The surface that this nanobody covers on the Uma2 family endonuclease from Longimicrobium is a patchwork of loops, short stretches of strand and helical turns. It offers backbone and polar side chains for hydrogen bonding, alongside small and nonpolar residues for packing.

The target sequence is: MATNPKNATVTLDDFIAAAEASEQRLEFVDGQIVAMSGASILHGRIAQRITSSLDRQLENSGCEILRDTLVAAGVADNKFVPDVIVFCGEPEYERLRGIEMMLNPVVLIEVLSPTTANYDHVTKWENYRRIPSLREYLLVSQDRPRVEQYTRQDSRFWRFSETEGRDSEIRIESLNATLSLARIYAGLRLGAAEQEEAPAE

The starting nanobody is: QVQLVESGGALVQPGGSLRLSCAASGFTLINALVRWYRQAPGKEREWVAGMLMNLDIKSYEDSVKGRFTISRDDARNTVYLQMNSLKPEDTAVYYCNVVLGTEYWGQGTQVTVSS

Folding the sequences together gives this model.
Amino acid sequence: MATNPKNATVTLDDFIAAAEASEQRLEFVDGQIVAMSGASILHGRIAQRITSSLDRQLENSGCEILRDTLVAAGVADNKFVPDVIVFCGEPEYERLRGIEMMLNPVVLIEVLSPTTANYDHVTKWENYRRIPSLREYLLVSQDRPRVEQYTRQDSRFWRFSETEGRDSEIRIESLNATLSLARIYAGLRLGAAEQEEAPAE
Amino acid sequence: QVQLVESGGALVQPGGSLRLSCAASGFTLINALVRWYRQAPGKEREWVAGMLMNLDIKSYEDSVKGRFTISRDDARNTVYLQMNSLKPEDTAVYYCNVVLGTEYWGQGTQVTVSS
Repeated sequence: MATNPKNATVTLDDFIAAAEASEQRLEFVDGQIVAMSGASILHGRIAQRITSSLDRQLENSGCEILRDTLVAAGVADNKFVPDVIVFCGEPEYERLRGIEMMLNPVVLIEVLSPTTANYDHVTKWENYRRIPSLREYLLVSQDRPRVEQYTRQDSRFWRFSETEGRDSEIRIESLNATLSLARIYAGLRLGAAEQEEAPAE
Repeated sequence: QVQLVESGGALVQPGGSLRLSCAASGFTLINALVRWYRQAPGKEREWVAGMLMNLDIKSYEDSVKGRFTISRDDARNTVYLQMNSLKPEDTAVYYCNVVLGTEYWGQGTQVTVSS
């Protein structure tokens, strides 16, 4: 009988120990610790503007925003750190050795970067859509004024939508909130989209 | 045409109960954030309770937790505030506030708790 020990990968317990010891953002995906590189200034500015816009709108709504917090998502013991987390009502979390991991986010938002775009579109979405409480997942572009949105319809279906343009606005129905792309991207010099707008001769 | 109409305010003795209503016309409350505020004479308007209707999430200011209950009747497009164990400190004009794209306020209904 051939046995193949689960590779020399890490356990959840190993991940928790690493997370306790590190100032770096760490995620736990299928027995692997994923270290996230530092976010760009542009990434941080977009995420902060989203947070500020939602924080004002969620005042006295029963919903709250978290940043830099682990979320337990998907099957198995996968743990992620979304850029922006919104929960409503009572927070539910598990705690292991002083590390808290949220169980019941309602909205998750990722600001896409060149190095994580596929991870956010595929790996994170595959795990996030299995969170029972999740109602919306937003993917916010850094290279042009665009937001992709998954909105839960029922137990089997999600609606995908895309909004583009600085004068556009998106609706986060679950929160009774809106995000203005003009405000999110105001005064920001975005990558390829802005370069490709060079004037014609 | 959008209207919010509060009703149910009255004079009641300490320890009594009242039920306030906020009825909306011209739009449906089903996807709104509905909140109750109150303003006592000489004081700032303060938040009391709220309901994020889409998620049925209810929230309360600390001093009213356990005494006040917010509820809904979608067929009548109405939100209620059940106020139990009323105290003189609850005396105020109570306002219904609705956010759905924009913010709407009702005219207010007077609650007076006095022996």

All structures, and every verdict on whether binding rises, falls or holds, are computed rather than measured. Numbering is sequential along each chain and follows no antibody scheme. Mutations are always in the binder, and each mutant is built on and compared with the parent sequence, the best design so far.

In the starting model, binder L33 and R35 of CDR1 and framework W47 meet the target loop E59–S61. CDR2 lies across the neighbouring surface, and the backbone of V99 in CDR3 hydrogen-bonds to target N176.

L52W/I57V enlarges a CDR2 leucine resting on target L175 and shortens an isoleucine lying against target G62, C88 and G89. Predicted engagement of the target wanes sharply. No reliable pose emerges; the indole may be too bulky, or valine too short to span its patch.

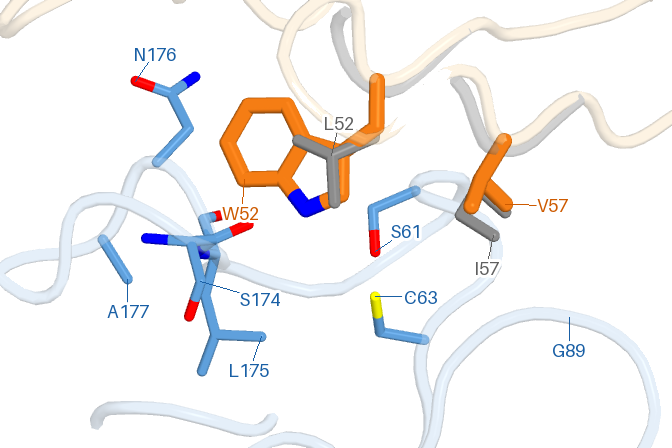
L52W/I57V laid onto the parent pose near target S61, G89 and L175, with old side chains gray, new ones orange and target residues blue. Throughout, dashed lines are the polar contacts of just the one model drawn; the text goes by what most predictions agree on, which may be fewer bonds.

N54T/L100S replaces a CDR2 asparagine bonded to the backbone of target E173 and a CDR3 leucine that grazes target N176. Computed affinity stands above that of the parent sequence, and both mutations are kept. T54 trades the hydrogen bond for packing against target S174, binder L55 gains target V106, and S100 remains peripheral. Closer CDR2 packing is a plausible cause, although the two mutations cannot be separated.

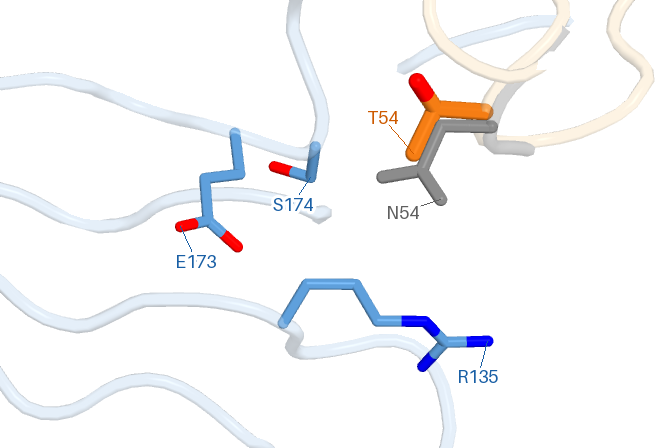
N54T beside target R135, E173 and S174.

L55N/V99T alters the CDR2 leucine now seated on target C88, V106 and S174, and the valine whose backbone bonds to target N176. With these mutations, modelled binding goes down steeply. The binder cannot be placed with confidence. Since threonine could keep a backbone bond, the loss of leucine's nonpolar packing seems the likelier cause.

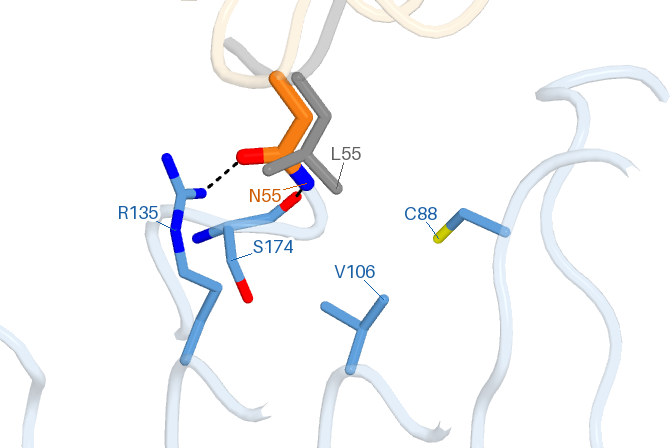
L55N among target C88, V106, R135 and S174.

L55D/I57V puts a carboxylate in that same leucine's place and trims the isoleucine over target G62, C88 and G89. This form is predicted to grip the target far less tightly. It has no dependable pose, perhaps because burying a charge beside target V106 costs more than nearby target R135 can repay.

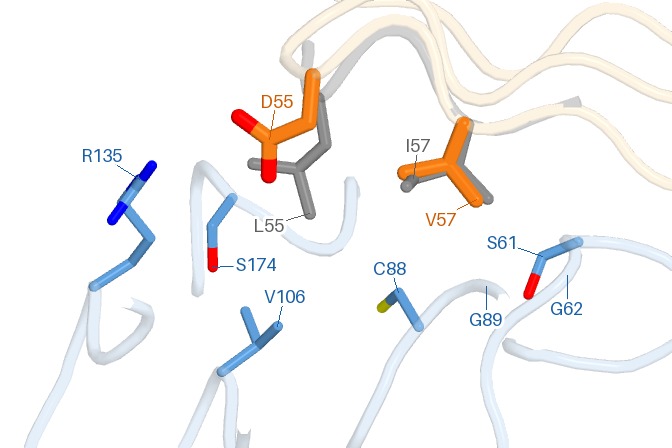
L55D/I57V laid onto the parent pose, with target G62, C88, G89, V106 and R135.

L33Q/S59E changes the leucine against target S61 and a CDR2 serine that skims target N60, S61 and G62. Predicted binding worsens greatly. No convincing complex forms, and two long polar side chains may be hard to accommodate so close to this loop.

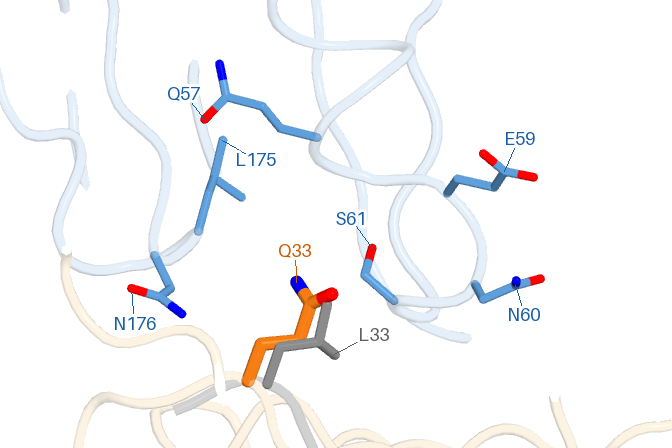
L33Q near target N60, S61 and N176.

R35T/S100A removes the arginine that bonds to the backbone of target E59 and leans on target N60, and changes the serine at the fringe of target N176. Engagement falls markedly in the prediction. T35 makes no lasting contact and A100 stays marginal, while binder T54 gains a bond to the backbone of target S174. Threonine is probably too short to reach the loop that arginine holds.

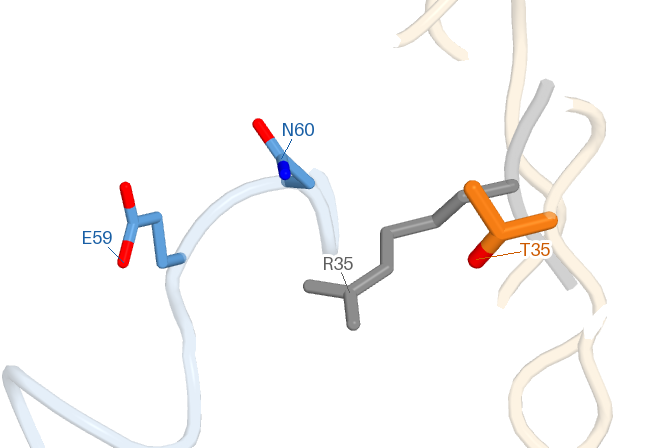
R35T opposite target E59 and N60.

R35Y/L52R exchanges the same arginine for an aromatic ring and places a charge where leucine meets target L175. Expected affinity stands far below that of the parent sequence. The pose is unresolved, but tyrosine presumably cannot reproduce the guanidinium's bonding, and arginine is a poor partner for a nonpolar contact.

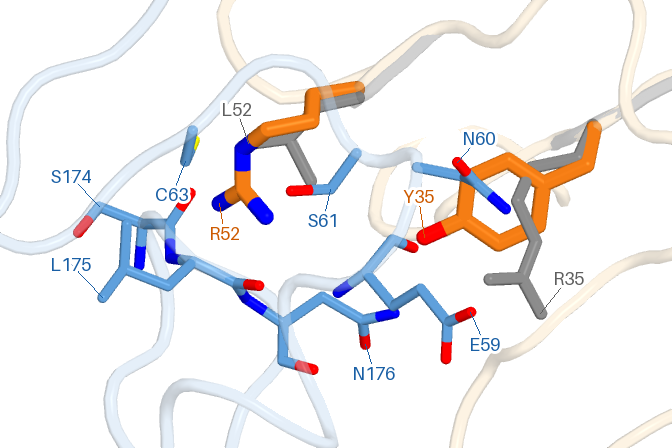
R35Y/L52R laid onto the parent pose, with target E59, N60 and L175.

N31T/T54I changes a CDR1 asparagine lightly touching target R171 and N176, and the threonine on target S174. When these mutations are made, computed binding goes up, and both enter the parent sequence. T31 remains at the margin, whereas I54 packs against target E173 as well as S174. The larger branched side chain may supply the gain, though a contribution from T31 is not excluded.

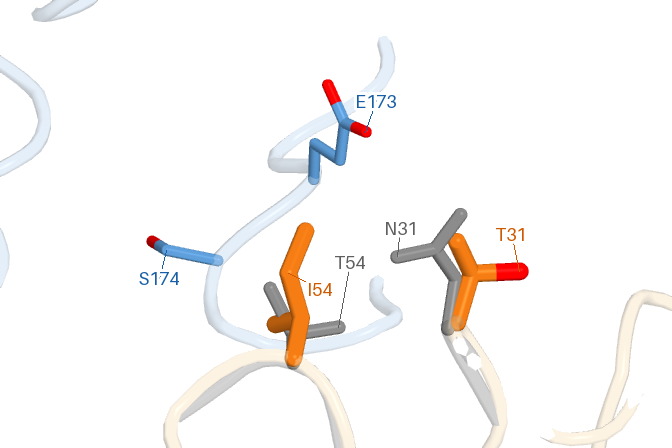
N31T/T54I with target E173 and S174.

L52V/I57V takes one carbon each from the leucine on target L175 and the isoleucine on target G62, C88 and G89. The modelled grip of this form is much looser. No trustworthy pose is found. Both residues stay hydrophobic, which suggests that length or shape matters at one or both positions.

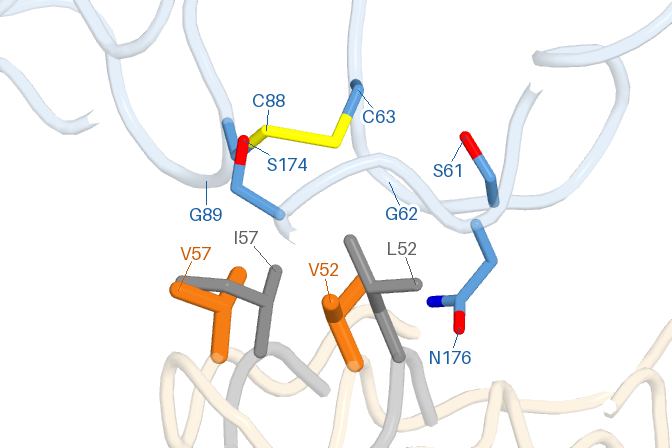
L52V/I57V near target G62, C88, G89 and S174.

A32L/L55A enlarges a CDR1 alanine that brushes target N176 and truncates the leucine now contacting target C88, V106, R135 and S174. Binding is predicted to worsen severely. The binder's placement becomes uncertain; alanine probably leaves the leucine's site underfilled, and L32 may crowd its own loop.

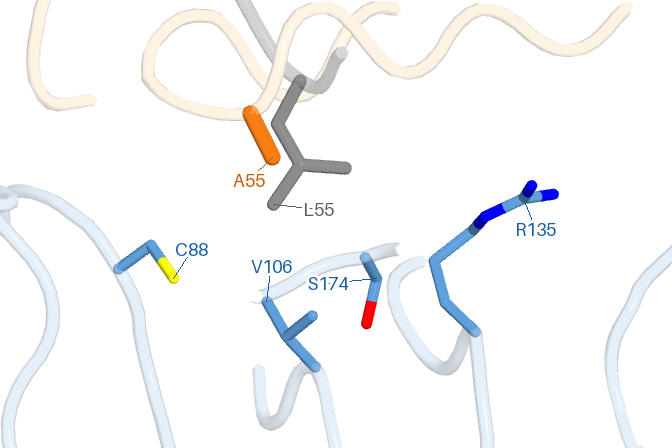
L55A facing target C88, V106, R135 and S174.

T31H/R35Y introduces rings in place of the threonine bordering target R171 and N176 and the arginine holding target E59 and N60. Computed engagement drops sharply. There is again no reliable pose, and the recurrence of R35Y with a different partner points to the missing arginine.

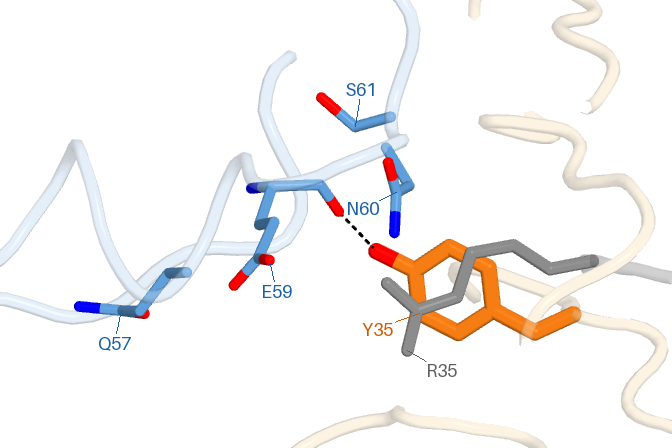
R35Y beside target Q57, E59, N60 and S61.

I54Y/S59Y substitutes tyrosines for the isoleucine on target E173 and S174 and the serine just reaching target S61 and G62. Predicted affinity stands below that of the parent sequence. The binder adopts a different pose, with Y54 bonded to the backbone of target I33, and Y59 bonded to target D14 and packed against target A17 and A18. The rings may fit poorly at the original site, and the new contacts apparently do not compensate.

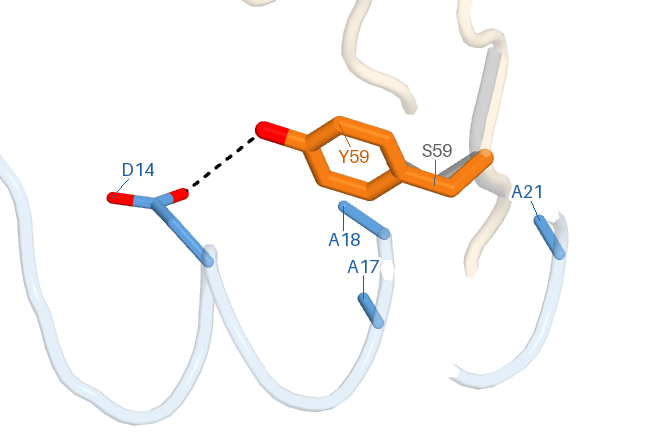
S59Y with the parent binder laid onto the new pose, near target D14, A17, A18 and A21.

T31Q/A32F enlarges two CDR1 residues that make only glancing contact, both with target N176 and the first also with target R171. With this pair, expected binding goes down a long way. No pose is well defined. The slight parental contacts do not explain the loss, although phenylalanine could distort CDR1.

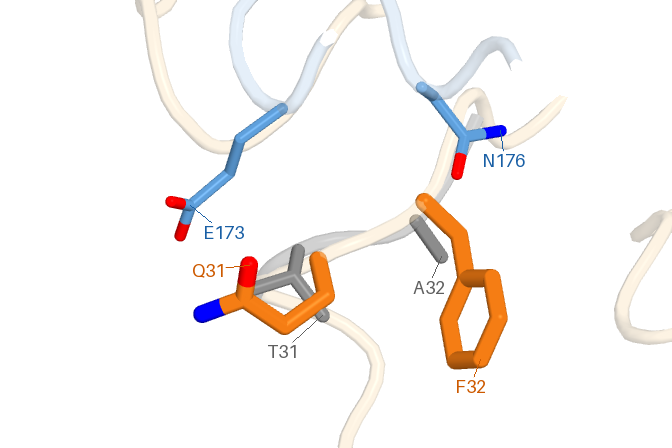
T31Q/A32F laid onto the parent pose, with target E173 and N176.

L33F/R35K makes the leucine on target S61 aromatic and swaps the arginine at target E59 and N60 for another cation. This form is computed to hold the target far less tightly. F33 contacts target N60, S61 and N176, and binder S59 gains a bond to the backbone of target N60, but K35 finds no stable partner and binder I57 loses target G89. Positive charge alone thus seems insufficient at position 35, though the new ring may also displace its neighbours.

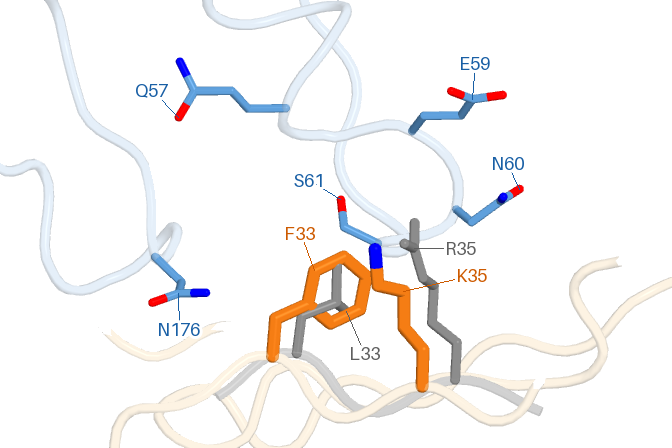
L33F/R35K against target E59, N60, S61 and N176.

L55F/V99I adds nonpolar bulk to the leucine among target C88, V106, R135 and S174 and to the valine bonded through its backbone to target N176. Modelled binding worsens substantially. No credible pose results. Together with the other substitutions at position 55, this suggests a site that selects for leucine's shape as well as its hydrophobicity.

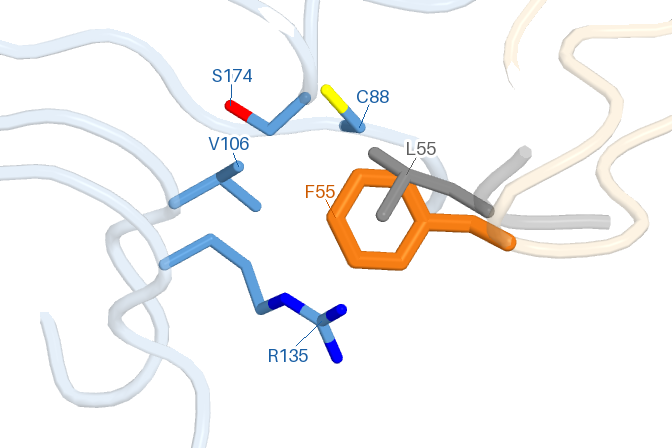
L55F with target C88, V106, R135 and S174.

T31D/L33T places an acid at the edge of target R171 and N176 and a small hydroxyl-bearing residue where leucine rests on target S61. Predicted engagement intensifies, and both mutations are retained. T33 keeps the contact with target S61 and adds a hydrogen bond to target N176, while binder R35 gains one to the backbone of target N60. The compact threonine may let the arginine settle closer. D31 still makes little contact, but attraction to target R171 could contribute.

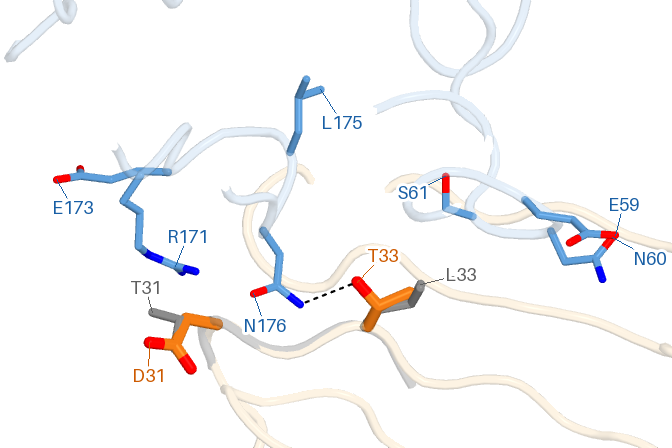
T31D/L33T near target N60, S61, R171 and N176.

This mutant is the best design overall. It differs from the start by N31D/L33T/N54I/L100S, is predicted to bind far better, and has a confidently modelled interface.

Its sequence is: QVQLVESGGALVQPGGSLRLSCAASGFTLIDATVRWYRQAPGKEREWVAGMLMILDIKSYEDSVKGRFTISRDDARNTVYLQMNSLKPEDTAVYYCNVVSGTEYWGQGTQVTVSS

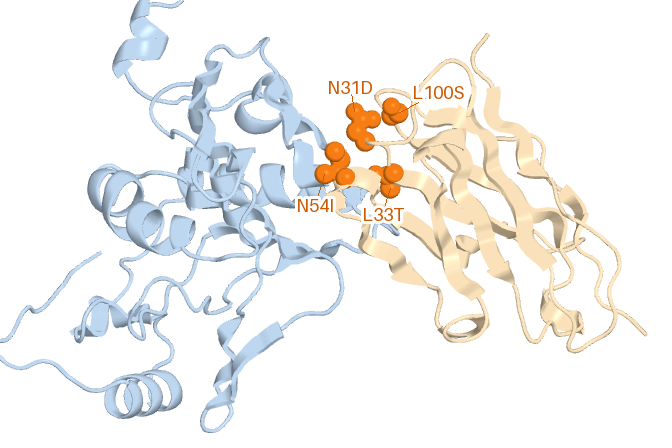
The final complex, with the target pale blue, the binder pale orange and side chains that differ from the start as orange spheres.

The predictions favour a binder that pairs a polar anchor with closely fitted aliphatic packing. The anchor is arginine at position 35, which in the final model bonds to the backbone of target Q57, E59 and N60. It is supported by binder W47 on target N60, and by a small hydrogen-bonding residue at 33 and the backbone of 99, both engaging target N176. In CDR2, the preferred side chains are branched and nonpolar: L52 on target L175, I54 on target S174, L55 among target C88, V106, R135 and S174, and I57 over target G62, C88 and G89. The binder's peripheral positions 31 and 100 accept small polar residues.

Because the mutations come in pairs, individual preferences remain inferences. On that basis, the predictions argue against replacing the binder's R35, even with lysine, against shortening I57, against changing the size or polarity of L52 or L55, and against larger side chains at 32 or 59.